The starting design was a 123-residue nanobody (VHH) modelled against a RelE/ParE family toxin from a type II toxin-antitoxin system. All structures and outcomes here were computed, and none was confirmed by experiment.

Target sequence: MEQSARKIELVFYRTLAGNEPVRDWLAGLPIENRRIVGQDLQRVQYRWSVGMPLVRPMGKGLFEVRTDLPDKTIARVLFCFHDGELYALHGFIKKSPKTPEPDLKLARERKKEVEHG

Starting design: QVQLVESGGGVVQPGRSLRLSCAASGFTDDNDVMGWYRQAPGKQRELVASIDLLVGLTNYADSVKGRFTISRDNSKNTMYLQMNSLKPEDTAVYYCARIKSGSSRRLSDVDYWGQGTQVTVSS

In silico complex, binder last:
Amino acid sequence: MEQSARKIELVFYRTLAGNEPVRDWLAGLPIENRRIVGQDLQRVQYRWSVGMPLVRPMGKGLFEVRTDLPDKTIARVLFCFHDGELYALHGFIKKSPKTPEPDLKLARERKKEVEHG
Amino acid sequence: QVQLVESGGGVVQPGRSLRLSCAASGFTDDNDVMGWYRQAPGKQRELVASIDLLVGLTNYADSVKGRFTISRDNSKNTMYLQMNSLKPEDTAVYYCARIKSGSSRRLSDVDYWGQGTQVTVSS
Repeated sequence: MEQSARKIELVFYRTLAGNEPVRDWLAGLPIENRRIVGQDLQRVQYRWSVGMPLVRPMGKGLFEVRTDLPDKTIARVLFCFHDGELYALHGFIKKSPKTPEPDLKLARERKKEVEHG
Repeated sequence: QVQLVESGGGVVQPGRSLRLSCAASGFTDDNDVMGWYRQAPGKQRELVASIDLLVGLTNYADSVKGRFTISRDNSKNTMYLQMNSLKPEDTAVYYCARIKSGSSRRLSDVDYWGQGTQVTVSS
């Protein structure tokens, strides 16, 4: 169904100083893991309106994609949707099924910056 | 000094294929977003395809999805645009570009342009 789906632009969150924490985090991953995460990010661009198995809502306009990695860890990227674009706000690796509160807090803070900045 | 040099343009019949190449020099590859833009006579320059070299994310204009493929040869610092099933509306000058990372890929977000290569699709 990708031929009919409209691509949504995906933008990495940028700090006021011009740093891109999610992109920098991806740069620190082993190359195979980075590629797998990148493929899932690309799927989100084409599948945004299709929803659930790829993207999990986290409440208050926050969303998560989870990527199973070969080393038995799970990469997680938190997003928001704003002005027709997806913003990747925070990336991390946790084995826990529950997203930790500090990671959620950070993503919510960055979401506010994207929406008001 | 940063330089982008395009090649591979030409005149072809509808339905045929061309492969454009962009040789890049003078900057590091790992942090770049690279793209192909095109400009038809009387029209604004538009994004055709982009690739984020760090993570391999690609984006395509709707008019070329399924027909064009952007790729990169890591060992040669060269970016490609494979153009299949060419149509007369693909006729344009094609430009290789380096794009500021994290940007919306607007023309104002392009740091460096190549000189362009003409693609003409006609019977």

Numbering runs sequentially along each chain, without an antibody scheme. The nanobody sat mainly on its CDR2 loop, where D52 formed a salt bridge with target R23, and L54, V55 and L57 lay against a helical surface made of target R23, L26, A27, R34, L41 and Q42. Binder T58 and N59 hydrogen-bonded to target Q42 and Q45, respectively. Backbone hydrogen bonds linked N31 in CDR1 to target R23, and S101 and G102 in CDR3 to target R14 and E20. Each variant was compared with its parent, the best design up to that point.

## D52Y

In CDR2, tyrosine replaced the aspartate paired with target R23. Predicted affinity was lower than the parent's, and the change was dropped. The variant could not be placed reliably on the target. Tyrosine is neutral and much larger, so lost charge pairing, crowding or both were plausible causes.

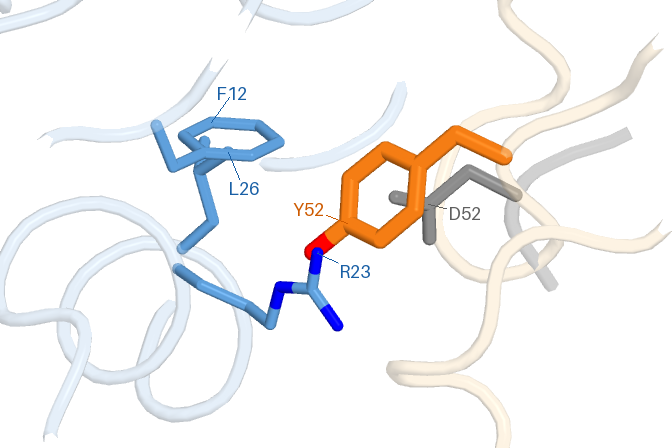
D52Y near target F12, R23 and L26, with the old side chain gray, the new one orange and target residues blue. These views use one predicted model apiece and draw its polar contacts as dashes; some don't hold up in repeat predictions, and the text doesn't count them.

## L57D+R105N

L57 in CDR2, which rested against target L41 and Q42, became aspartate, and R105 in CDR3, which grazed target E9, became asparagine. The variant looked like a worse binder in the prediction and was set aside. Its position was uncertain. Burying a charge beside a leucine could be costly, but the two changes were not separated.

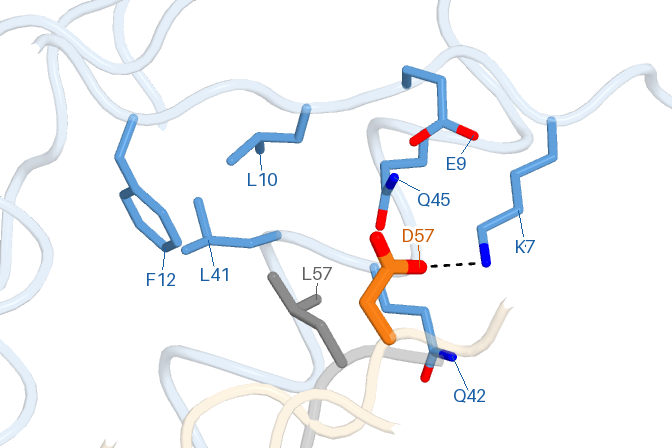
L57D among target L10, F12, L41, Q42 and Q45.

## D29L+G56N

D29 in CDR1 became leucine and G56 in CDR2 became asparagine. Neither had touched the target consistently. Predicted binding improved, and this variant became the parent.

L29 still had no regular partner, while N56 made a backbone hydrogen bond to target Q42, which binder T58 released. Binder N59 gained a hydrogen bond to the backbone of target L10, although binder R106 came near the like-charged target R14. CDR2 may have settled more favorably, but neither change could be credited alone.

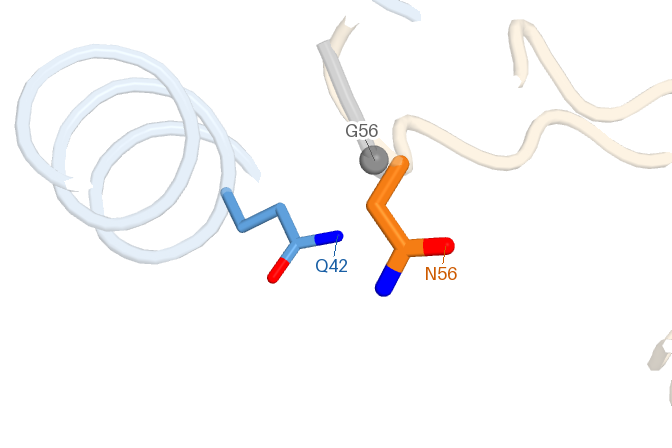
G56N beside target Q42.

## R105L

Leucine replaced CDR3's R105, which in the new parent formed a salt bridge with target E85. The change was predicted to be strongly detrimental to binding and was discarded. No dependable complex emerged. A hydrocarbon side chain cannot pair with glutamate, which likely explained the loss.

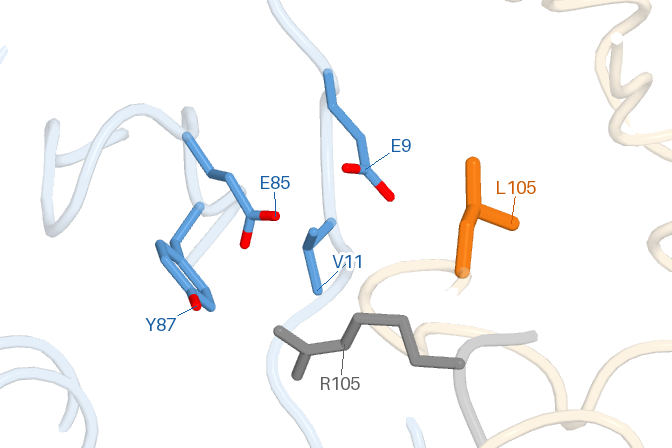
R105L with target E9, V11, E85 and Y87.

## N31W+L57Y

Tryptophan replaced N31 in CDR1, which had a backbone hydrogen bond to target R23, and tyrosine replaced L57 in CDR2, which lay against target F12, L41 and Q42. This binder was expected to stick far worse than the parent and was not kept. Its placement was unresolved. Either ring might have crowded the interface.

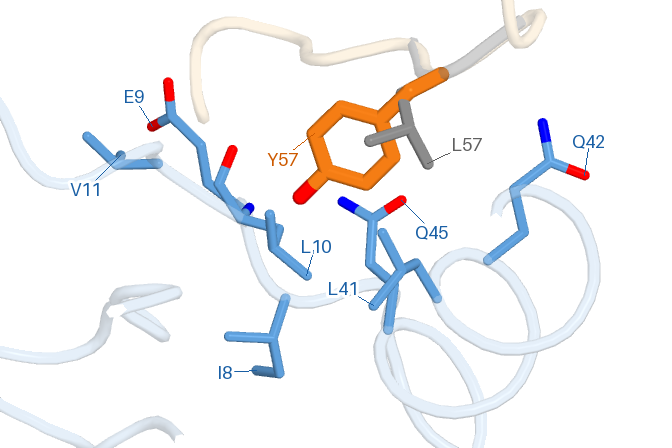
L57Y, with the variant laid onto the parent's pose, near target L10, L41, Q42 and Q45.

## R105Y

The CDR3 arginine paired with target E85 became tyrosine. Computed affinity was far lower, so arginine stayed. The model gave no trustworthy arrangement. With both leucine and tyrosine faring badly, the missing positive charge was the simplest explanation.

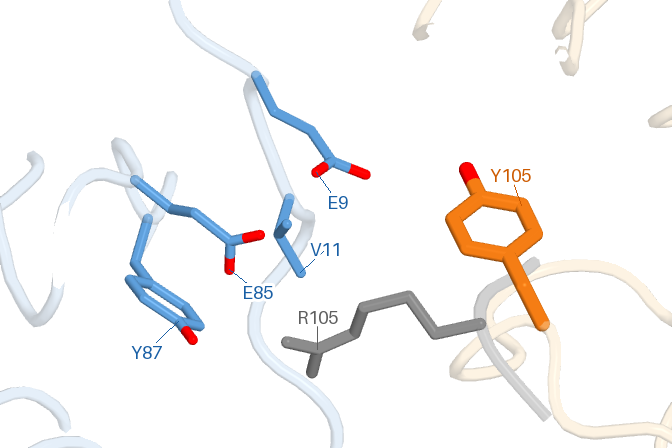
R105Y, overlaid on the parent's pose, near target E9, V11, E85 and Y87.

## L57I

The CDR2 leucine touching target F12, L41 and Q42 became its isomer, isoleucine. The variant looked like a better binder in the model and became the parent.

I57 nestled against target L10, F12 and L41. Binder V55 also reached target F12, and binder framework residue K65 met target A5. Isoleucine branches closer to the backbone, a shape that may have better fitted the nonpolar patch between the target's strand and helix.

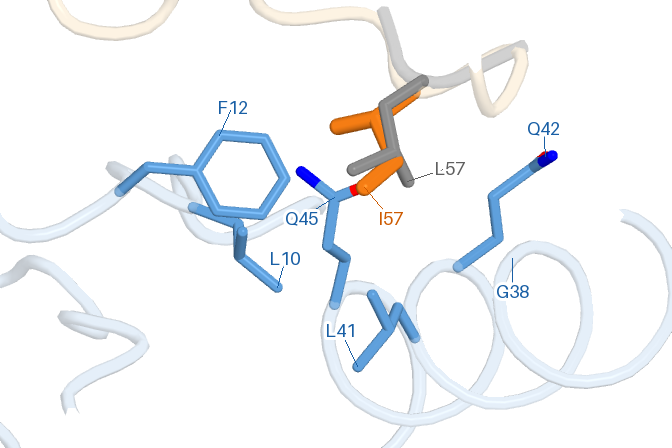
L57I among target L10, F12, G38, L41, Q42 and Q45.

## S103T

Threonine replaced S103 in CDR3, which touched target V11, hydrogen-bonded to the backbone of target F12 and had a backbone hydrogen bond to target E20. Predicted binding was about unchanged, and the parent stayed. T103 kept these partners and added packing against F12. Its retained hydroxyl probably preserved serine's role, while the extra methyl brought no clear gain.

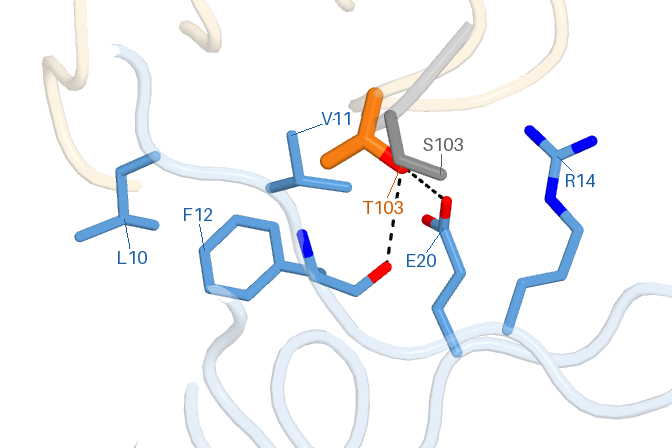
S103T near target V11, F12, R14 and E20.

## T58V

Valine replaced T58 in CDR2, which made backbone hydrogen bonds to target K7 and Q45 and a side-chain bond to K7. The change was computed to be highly detrimental to binding and was rejected.

V58 only brushed target Q42, binder I57 lost target L10, and binder K65 lost target A5. Valine has threonine's shape without its hydroxyl, so losing that polar link may have helped unseat the segment.

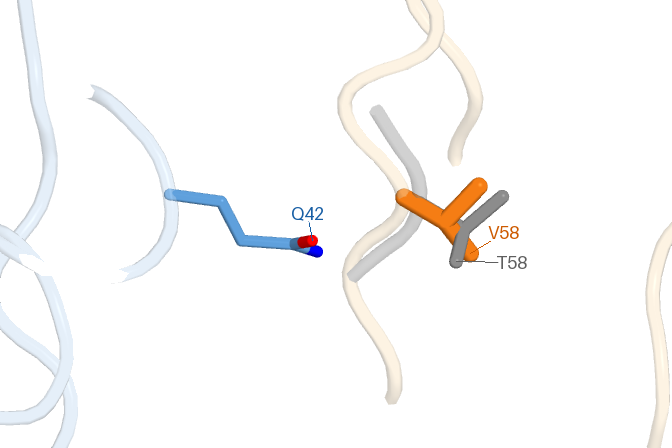
T58V beside target Q42, with the parent laid onto the new pose.

## D52N

Asparagine replaced the CDR2 aspartate that lay against target R23 in a salt bridge. The resulting binder was predicted to stick far worse than the parent, which was retained. It had no well-defined position. Asparagine is about the same size as aspartate but neutral, pointing to charge as the important feature.

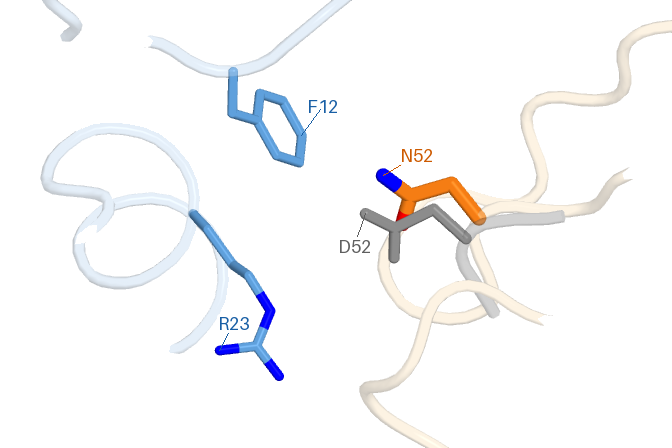
D52N with target F12 and R23.

## I57Y

Tyrosine replaced the CDR2 isoleucine seated against target L10, F12 and L41. Modelled affinity was far lower, and isoleucine stayed. The binding geometry was uncertain. A large ring with a polar tip probably did not fit this patch, consistent with N31W+L57Y.

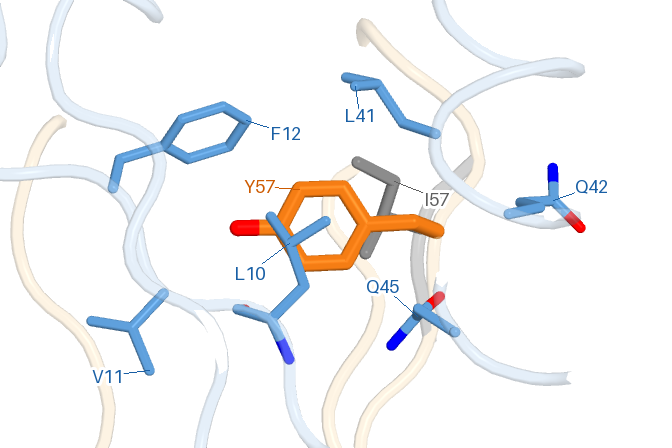
I57Y, overlaid on the parent's pose, among target L10, F12, L41 and Q42.

## N56P

N56 in CDR2, with its backbone hydrogen bond to target Q42, became proline. In the prediction this looked like a much worse binder, and it was dropped.

P56 kept that bond and touched target G38, but neighboring binder V55 lost contact with target F12 and R34. Proline restricts the backbone and may have bent the loop enough to lift the valine from its seat.

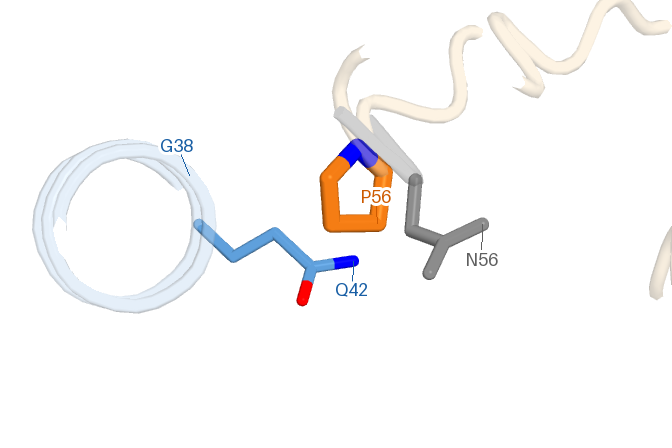
N56P beside target G38 and Q42.

## S101Y

Tyrosine replaced S101 in CDR3, which by now only skimmed target R14 and E20. Computed binding remained much the same, and the change was not adopted. Y101 lay against target R14, G18 and E20. Covering this largely polar loop surface apparently offered little net benefit.

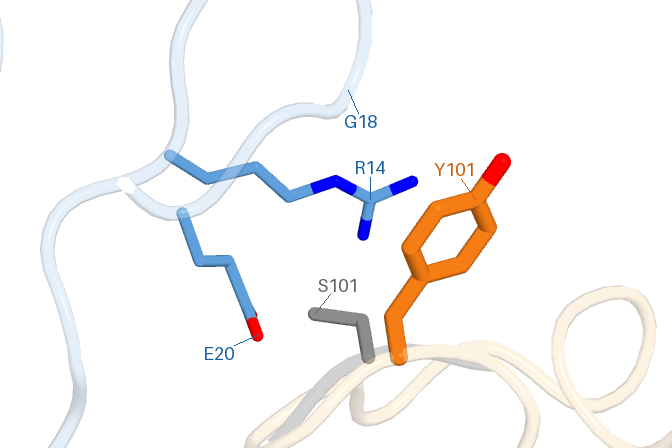
S101Y with target R14, G18 and E20.

## V55W+D109W

Tryptophans replaced V55 in CDR2, which rested on target F12, L26 and R34, and D109 in CDR3, which formed a salt bridge with target R14. The pair was predicted to be very detrimental to binding and was discarded. No reliable placement was found. Crowding at 55, loss of charge at 109 or both could have been responsible.

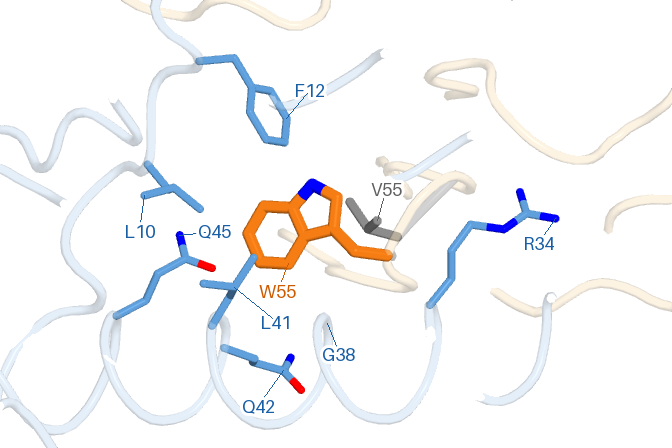
V55W among target F12, R34, G38, L41 and Q42.

## N31Y+S101R

N31 in CDR1, linked to target R23 by a backbone hydrogen bond, became tyrosine. S101 in CDR3, in faint contact with target R14 and E20, became arginine. This binder was expected to stick about as well as the parent and did not replace it.

Y31 kept the backbone bond, which needs no particular side chain. R101 touched target G18 and hydrogen-bonded to its backbone and to target N19. Those bonds may merely have replaced bonds to water.

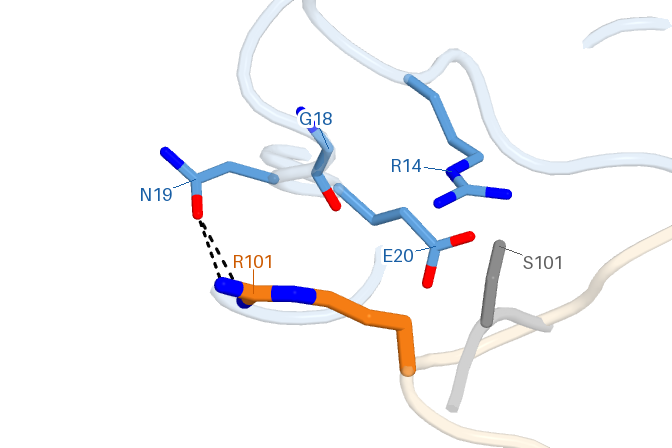
S101R near target R14, G18, N19 and E20.

## V55Y

Tyrosine replaced the CDR2 valine lying against target F12, L26 and R34. Predicted affinity fell far below the parent's, so valine stayed. The complex was poorly defined. This single change suggested that the site could not accommodate a large aromatic ring.

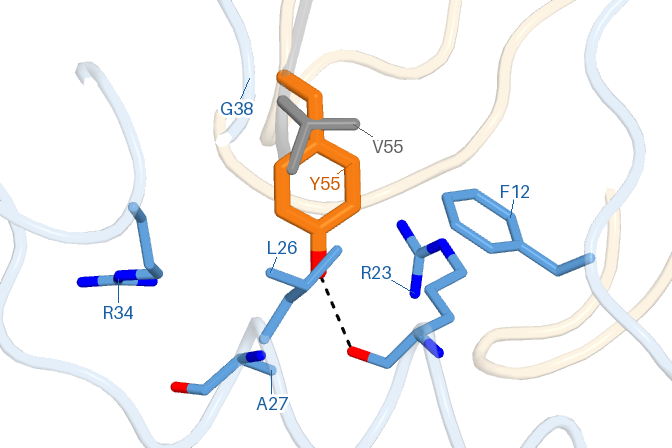
V55Y among target F12, R23, L26, A27, R34 and G38.

## V33I+T58S

V33 in CDR1, which grazed target R23, became isoleucine. T58 in CDR2, hydrogen-bonded to target K7 and Q45, became serine. Modelled binding deteriorated sharply, and neither change was kept.

I33 pressed against target R23, but S58 retained only the backbone bond to target K7. Binder I57 and N59 lost target L10, and binder K65 lost target A5. The resemblance to T58V suggested that position 58 needed both threonine's methyl and its hydroxyl, though V33I could also have contributed.

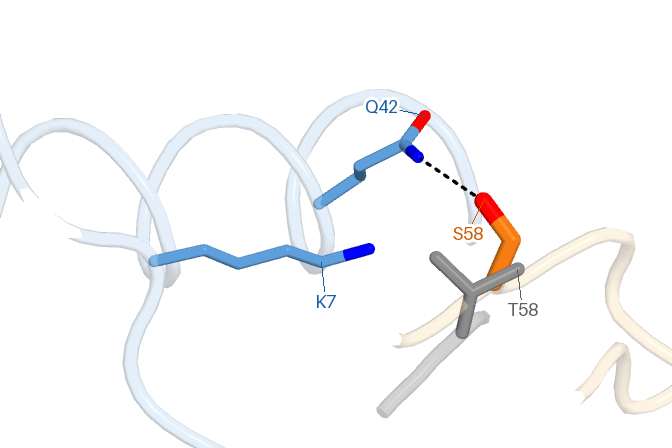
T58S with target K7 and Q42.

## V55N

Asparagine replaced V55, the CDR2 residue resting on target F12, L26 and R34. The change was predicted to be severely detrimental to binding and was rejected. The model could not settle on a position. Since asparagine is fairly small, size alone seemed insufficient here, and the site probably also required a nonpolar side chain.

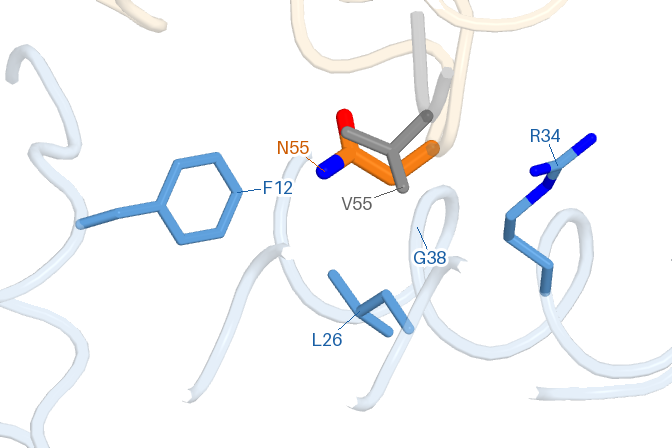
V55N near target F12, L26, R34 and G38.

## G102L

Leucine replaced G102 in CDR3, which had a backbone hydrogen bond to target E20. The binder bearing G102L was predicted to stick better than the parent and was carried forward.

L102 lay against target V11 and F12. Binder I57 gained contact with target Q42, while binder D109 lost its salt bridge to target R14. Covering nonpolar surface on the target's strand probably outweighed the polar contacts given up.

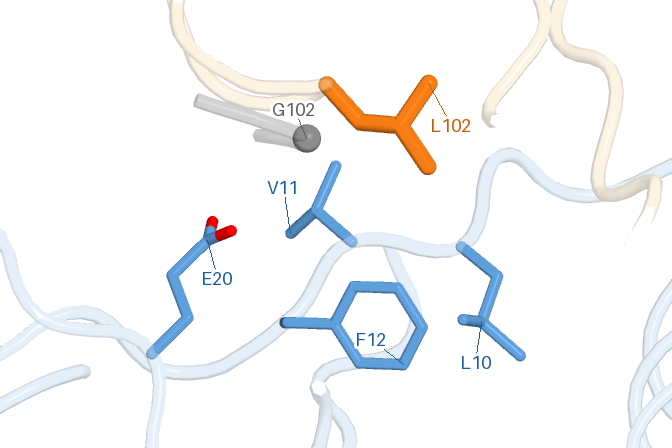
G102L with target L10, V11, F12 and E20.

## The final design

The best design overall was D29L+G56N+L57I+G102L. It was predicted to bind far better than the starting design, with a confidently modelled interface.

Final sequence: QVQLVESGGGVVQPGRSLRLSCAASGFTLDNDVMGWYRQAPGKQRELVASIDLLVNITNYADSVKGRFTISRDNSKNTMYLQMNSLKPEDTAVYYCARIKSLSSRRLSDVDYWGQGTQVTVSS

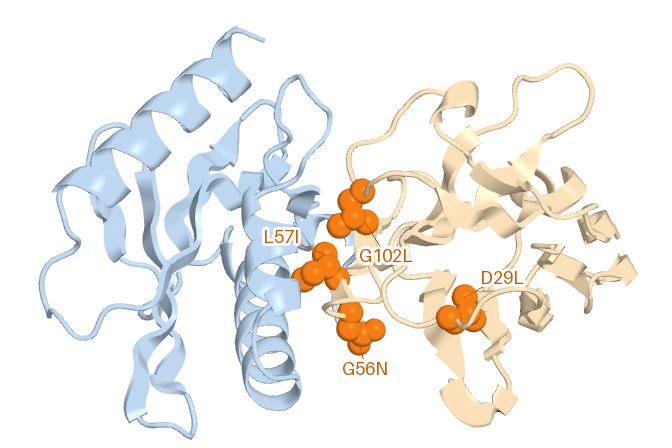
The whole final complex, with the target pale blue, the binder pale orange and side chains that differ from the start as orange spheres.

## What the predictions favored

CDR2 carried most of the interface, and the predictions favored compact nonpolar side chains at its center. These were V55 against target F12, L26 and R34, and I57 against target L10, L41 and Q42. Binder L54, never varied, covered target R23, A27 and R34. In CDR3, leucine at 102 extended the nonpolar contact onto target V11 and F12.

Around this core, the predictions favored complementary charges: an acid at binder 52 for target R23, and arginine at binder 105 for target E85 and, in the final design, E9. Binder N56, T58 and N59 supplied hydrogen bonds to target K7, L10, Q42 and Q45, with threonine preferred at 58.

The changes to avoid in the binder were neutral residues at 52 or 105, aromatic rings at 55 or 57, a polar side chain at 55 and possibly 57, proline at 56, and valine or possibly serine at 58. The larger side chains tried at 31, 101 and 103 were tolerated without predicted gain, so added contact alone was no guarantee of a better design.